Target, the Prevent-host-death protein from Eubacteriales (possibly a single domain of it): MPVIRPIRELQNTTEISHFAKTLNEPIFITKNGRNDLVLMNDAVYERIMAQNEMYRKLAAAEAEVADGAELLDGMEVLKELRGKYGK

Starting minibinder, 65 residues: MSAEEVKRQLRILGENAVGPNPSALFVYMKRLIEDNVGQMSSDEVDEVLDEAERSYEAVVAAAAQ

Predicted structure:
């Protein structure tokens, strides 16, 4: 279930800030029964932006594979990385 | 990018195991790690590689279903 709070709760900035920091998801702020704003703590925002960047980079990798780039075996990738950087 | 952020992205990758193209996932994983190892301590690299192994296992398990 999404977290939904009426816009009047923004009048108490200390309470809403504390509440937002306890969450791992955005708060949907309603005005007159409609979704109006989205409020989130900084960690939630950073997670969402990191996921967006990950999906962008994954799409670029998919395009490279489609364009004939070398196919990588996951086990071989892990062995290579451990050999180069692990110790 | 910090080792903590790299580990978070690897975890999301493994948890979401999306798409029928596992080679692209491994291209992404390799680039993510190689682009950031220069900013990590030896201990951080080990943690990142451990997370990469868990992500790989999750991807393989998802593909087996």

The site on the target runs along a helical stretch from E46 to V65, through a loop from A69 to D73, and along a second helical stretch from G74 to Y85, ending at G86 and K87. It mixes nonpolar side chains, such as M54, L58, L72, L78 and L81, with charged ones, such as E46, R47, E64 and R82.

All structures and outcomes here are computed rather than measured, with each substitution's effect inferred from how a structure prediction model rates the interface. Each variant is made from the best design so far, called the template, and compared with it. The first template is the starting design, which the model cannot place on the target with confidence.

## Variant 1: D50N

Problem: Binder residue D50 lies in helix 3 and has no reliably modelled contacts. What happens when D50N replaces its negative charge with a neutral amide?

Solution: Predicted affinity stays about the same, and the template is kept. N50 forms a hydrogen bond to target R82, but that link appears insufficient to improve the interface as a whole.

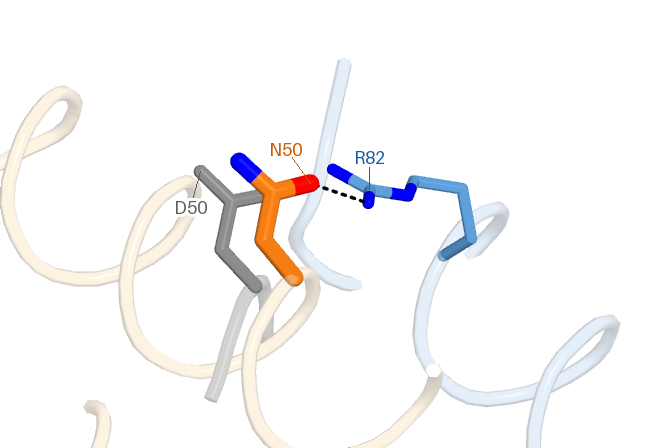
D50N is shown near target R82, with the old side chain in gray, the new one in orange and target residues in blue. Each close-up shows one of several predicted models, with close polar atoms joined by dashes; the text follows the consensus of the predictions, so the two can differ.

## Variant 2: Y56R

Problem: Y56R exchanges an aromatic ring in binder helix 3 for a long, positive side chain. With the template's placement uncertain, Y56 has no assignable partners. How does the variant compare?

Solution: The predicted effect is roughly neutral, so Y56 stays. R56 rests against target G74, M75 and L78, a nonpolar patch that may accept its carbon chain but offers nothing to pair with its charge.

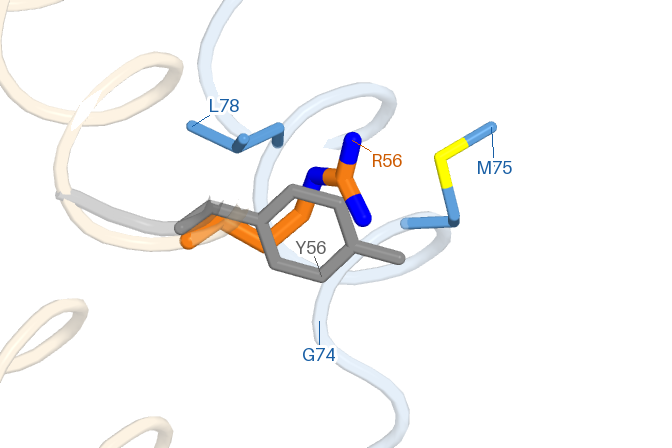
Y56R is shown beside target G74, M75 and L78.

## Variant 3: V37I

Problem: V37 sits in a binder loop, its contacts likewise undefined. What does the extra carbon of V37I do?

Solution: The modelled interaction is essentially unchanged, and the substitution is left behind. This variant also lacks a dependable placement, so there are no contacts to interpret.

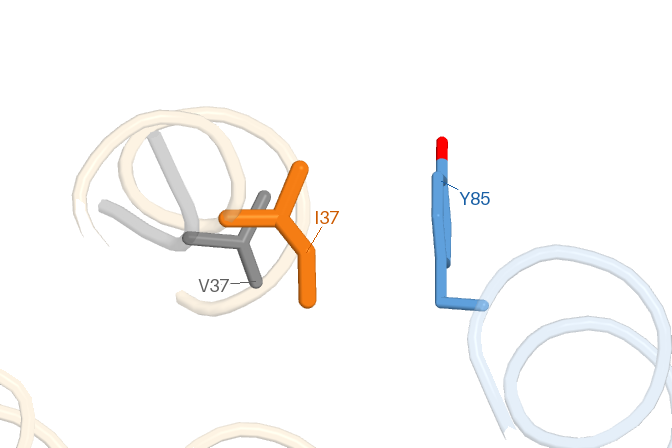
V37I is shown with target Y85.

## Variant 4: V27R

Problem: V27R puts arginine in place of a short, branched side chain in binder helix 2, again one without established partners. Does predicted affinity change?

Solution: Predicted affinity increases, and this variant becomes the template. R27 lies against target A61, E64 and L72, forms a salt bridge with E64 and donates a hydrogen bond to the backbone of E70. Arginine probably suits this corner because its stem can cover nonpolar surface while its charged tip links the target's helix and loop.

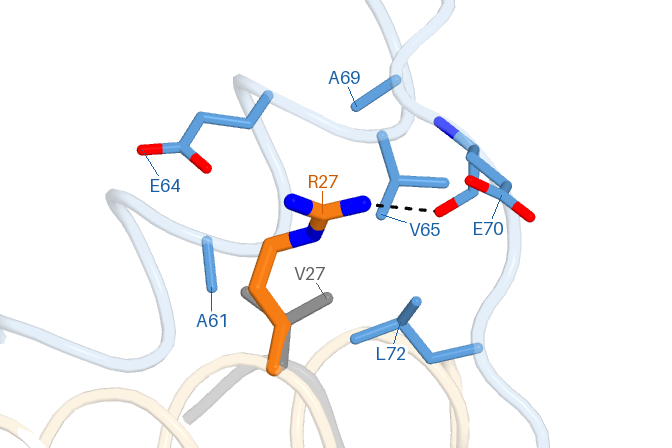
V27R is shown among target A61, E64, V65, A69, E70 and L72.

## Variant 5: S23N and R27K

Problem: In binder helix 2, S23 touches target L71 and hydrogen-bonds to the L72 backbone, while R27 engages target A61, E64, L72 and the E70 backbone. What follows from making S23N and R27K together?

Solution: The modelled interaction gets weaker, so the template keeps S23 and R27. N23 still touches L71, and K27 retains the packing and the E64 salt bridge, but neither hydrogen-bonds to the target's loop backbone. Those bonds may matter beyond charge alone, though the cost cannot be divided between the substitutions.

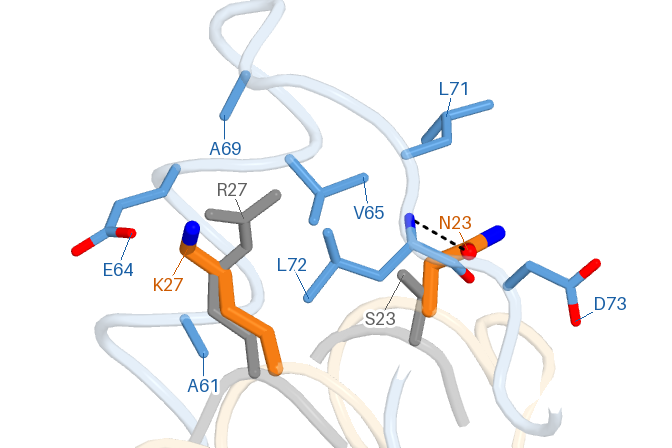
R27K and S23N are shown with target A61, E64, V65, A69, L71, L72 and D73.

## Variant 6: R8L

Problem: R8, in binder helix 1, forms a salt bridge with target E46. How does the design fare when R8L makes this position nonpolar?

Solution: The result is a large predicted gain, and L8 joins R27 in the template. Leucine settles against target E46 and A50. Nearby, binder Q9 gains contact with target E53, and binder I12 with A50. A compact nonpolar residue probably lets helix 1 sit more snugly over the small A50, outweighing the lost salt bridge.

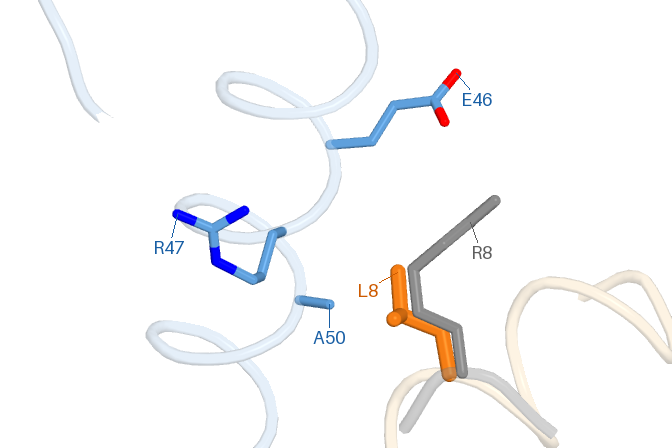
R8L is shown next to target E46, R47 and A50.

## Variant 7: A24L

Problem: A24, in binder helix 2, fits against target A61 and E62. What is the effect of enlarging it with A24L?

Solution: Predicted affinity decreases sharply, and A24 is retained. L24 keeps those neighbours and reaches target V65. Elsewhere, binder N16 gains contacts with target Q51 and M54, and binder P20 with L58, while binder Q9 leaves M54. These shifts suggest that the added bulk displaces the binder from a close fit, despite the new contacts.

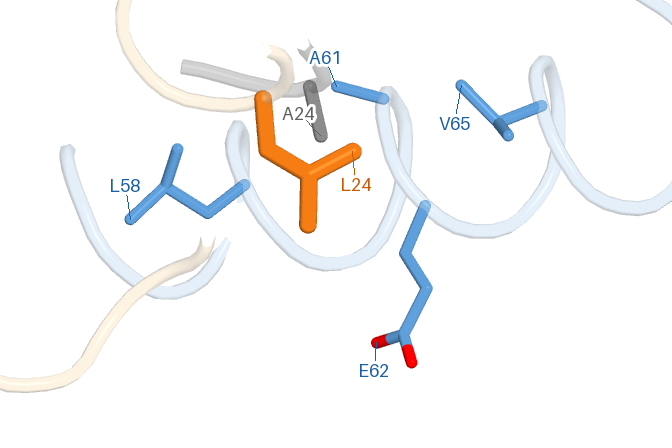
A24L is shown with target L58, A61, E62 and V65.

## Variant 8: M1V and S42D

Problem: M1, at the binder's N terminus, grazes target K57, and S42 in helix 3 just brushes target K87. What do M1V and S42D do together?

Solution: The predicted effect is negative, and neither is carried forward. Neither V1 nor D42 keeps a consistent contact with the target. The original contacts are so marginal that they do not explain the result.

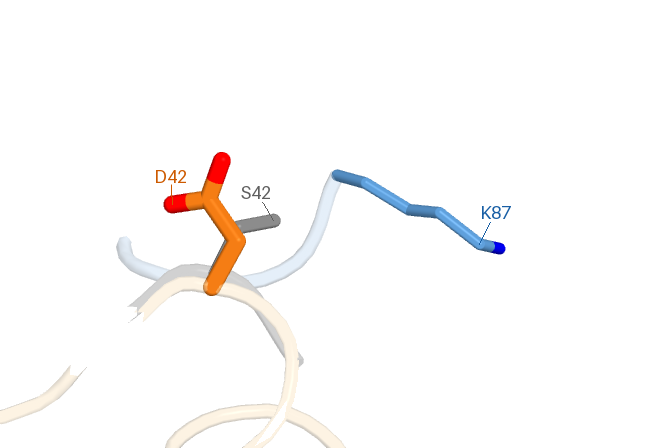
S42D is shown with target K87.

## Variant 9: K30G

Problem: K30, in binder helix 2, leans on target V77 and forms a salt bridge with E80. What happens when K30G removes the side chain?

Solution: A large predicted loss follows, so K30 stays. G30 makes only glancing contact with target V77 and L81. Binder Q9 loses target M54, and binder E34 is no longer close to the like-charged target E80. Lost packing and charge pairing may both contribute, as may glycine's tendency to destabilize helices.

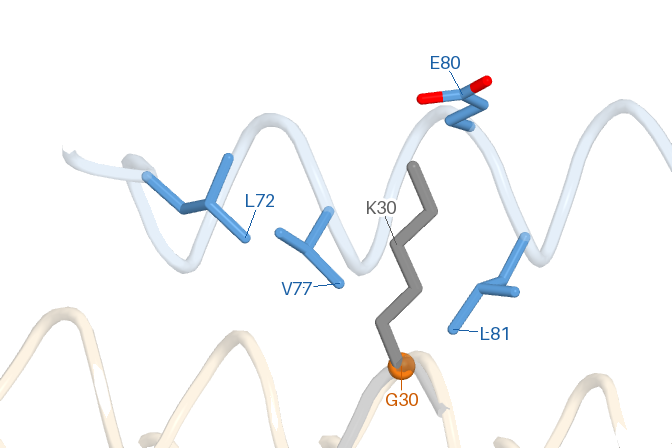
K30G is shown among target L72, V77, E80 and L81.

## Variant 10: L49F

Problem: L49, in binder helix 3, nestles against target L81 and R82. How does the interface respond to the aromatic ring of L49F?

Solution: The modelled interaction gets much weaker, leaving the template as it is. F49 additionally reaches target Y85, and binder M29 and K30 pick up target L78 and L81, respectively. However, binder E34 loses its salt bridge to target K84 and its contact with Y85, and binder Q9 again loses M54. The ring probably forces a rearrangement where leucine fits comfortably.

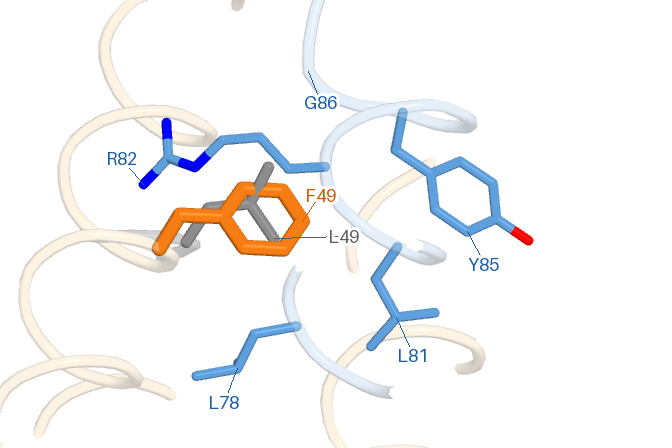
L49F is shown with target L78, L81, R82, Y85 and G86.

## Variant 11: Y56D

Problem: In the current template, Y56 of binder helix 3 covers target G74, M75 and L78. What does the short, acidic side chain of Y56D do here?

Solution: The predicted effect is strongly negative, and tyrosine is kept. D56 touches G74 and L78 but misses M75. Binder D46 loses its salt bridge to target R82, and binder Q9 its contact with M54, although binder F26 and M29 gain contacts. Aspartate likely holds its charge too near a nonpolar patch. The longer arginine of Y56R reaches M75, but its neutral result comes from a template with no settled interface to lose.

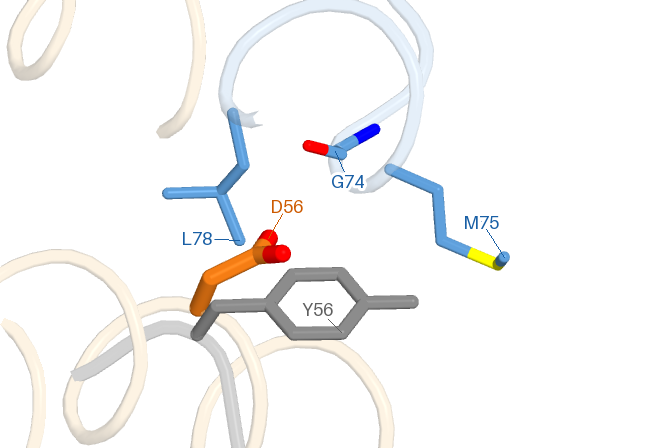
Y56D is shown beside target G74, M75 and L78.

## Variant 12: E53W

Problem: Binder E53, in helix 3, contacts target L78 and forms a salt bridge with R82. What comes of introducing a bulky indole with E53W?

Solution: Predicted affinity holds about level, and the template keeps E53. W53 lies against target M75 and L78 and gives up the salt bridge. The added nonpolar contact may roughly offset the lost charge pair.

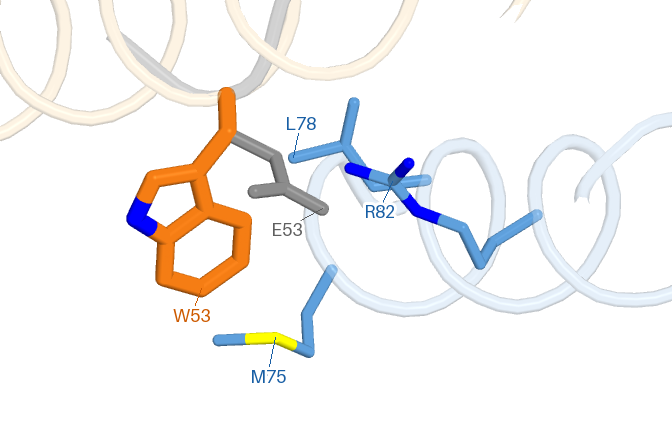
E53W is shown near target M75, L78 and R82.

## Variant 13: L25I

Problem: L25, in binder helix 2, rests on target L58. Does it matter that L25I moves the side chain's branch closer to the backbone?

Solution: There is no clear predicted gain or loss, so the template is unchanged. I25 only skims L58, and binder Q9 loses contact with target E53. Close packing from position 25 seems to contribute little.

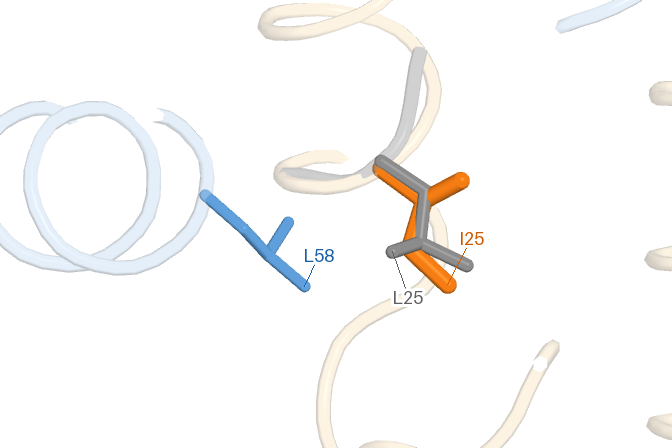
L25I is shown with target L58.

## Variant 14: I12Q and E34M

Problem: I12, in binder helix 1, contacts target R47, A50, Q51 and M54. E34, in helix 2, touches target L81 and Y85, pairs with K84 and sits near the like-charged E80. What is the combined effect of I12Q and E34M?

Solution: Predicted affinity decreases greatly, and both substitutions are dropped. Q12 touches A50 and Q51 and makes backbone hydrogen bonds at R47 and Q51, but neither it nor binder Q9 contacts M54. M34 keeps L81 and Y85 without the K84 salt bridge. Reduced coverage of M54 or the missing charge pair could be responsible, and this variant cannot separate them.

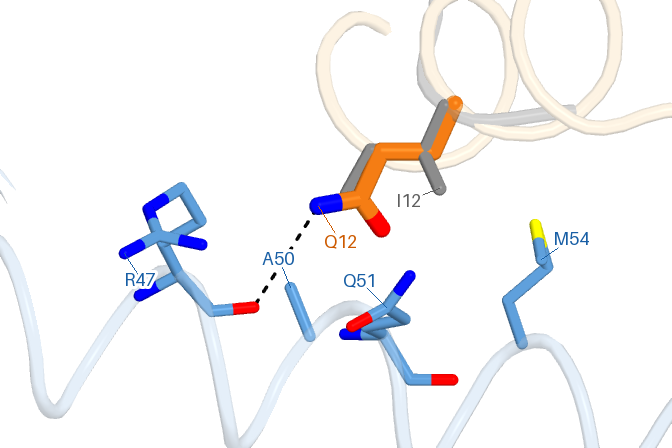
I12Q is shown among target R47, A50, Q51 and M54.

## Variant 15: L25A and F26A

Problem: In binder helix 2, L25 meets target L58, and F26 lies over target L72 and G74. What happens when L25A and F26A trim both to methyl groups?

Solution: The modelled interaction gets stronger, making this variant the template. A25 scarcely reaches L58, while A26 still contacts L72. Binder N16, P20 and M29 gain contacts with target Y55, L58 and L78, respectively. Binder Q9 leaves target E53, and target E80 loses both its salt bridge to binder K30 and its closeness to binder E34. Smaller, helix-favoring residues may let the binder seat better, though neither substitution can be credited alone.

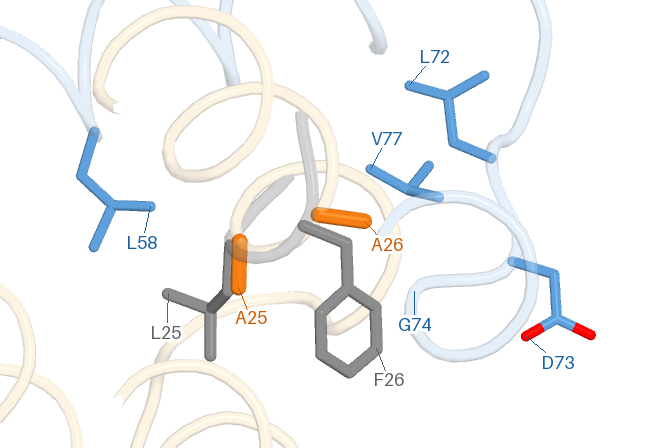
F26A and L25A are shown with target L58, L72, D73, G74 and V77.

## Variant 16: I12E

Problem: Binder I12, in helix 1, still touches target R47, A50, Q51 and M54. How does the design respond to the negative charge of I12E?

Solution: The predicted effect is negligible, and I12 stays. E12 contacts R47, A50 and Q51 and hydrogen-bonds to Q51, perhaps compensating for losing M54. Binder Q9 shifts from target M54 to E53, and binder E15 loses its salt bridge to R47. Position 12 can thus accept a polar residue, which hints that E34M contributes to the predicted loss in variant 14, although the template and the residue at 12 both differ.

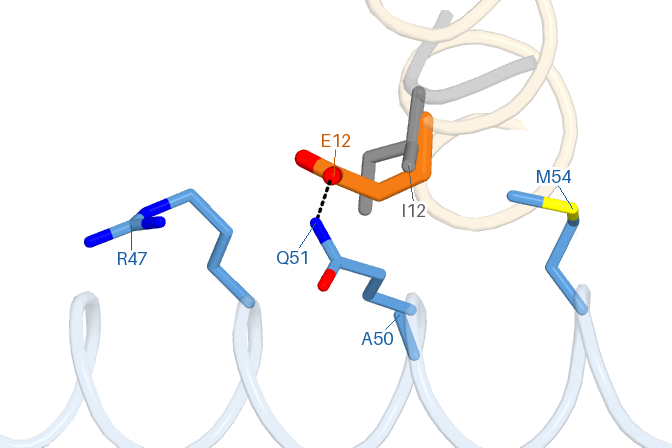
I12E is shown among target R47, A50, Q51 and M54.

## What the predictions favor

The best design overall is variant 15, which carries R8L, L25A, F26A and V27R: MSAEEVKLQLRILGENAVGPNPSAAARYMKRLIEDNVGQMSSDEVDEVLDEAERSYEAVVAAAAQ

Its interface is confidently modelled and represents a large predicted gain over the start.

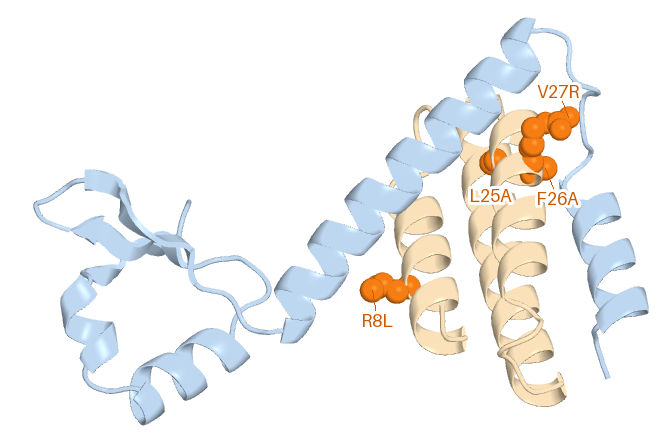
The whole final complex is shown with the target in pale blue, the binder in pale orange and the side chains that differ from the start as orange spheres.

In binder helix 1, the predictions favor nonpolar leucine over arginine at position 8, against target E46 and A50. Binder Q9, I12 and L13 cover target M54, though position 12 also tolerates glutamate.

In helix 2, they favor arginine at 27, pairing with target E64 and joining binder S23 in hydrogen bonding to the target's loop backbone. Alanine is preferred at 24, and at 25 and 26 taken together. Position 30 does better with lysine, which reaches target V77, although the best design does without its salt bridge.

In helix 3, they favor leucine at 49 against target L81 and R82, and tyrosine at 56 over G74 and M75. Binder D46, D50 and E53 pair with target R82, though position 53 can trade its charge for nonpolar contact.

The predictions argue against added bulk at binder positions 24 and 49, glycine at 30 and aspartate at 56. They also disfavor the pairs S23N with R27K, I12Q with E34M, and M1V with S42D.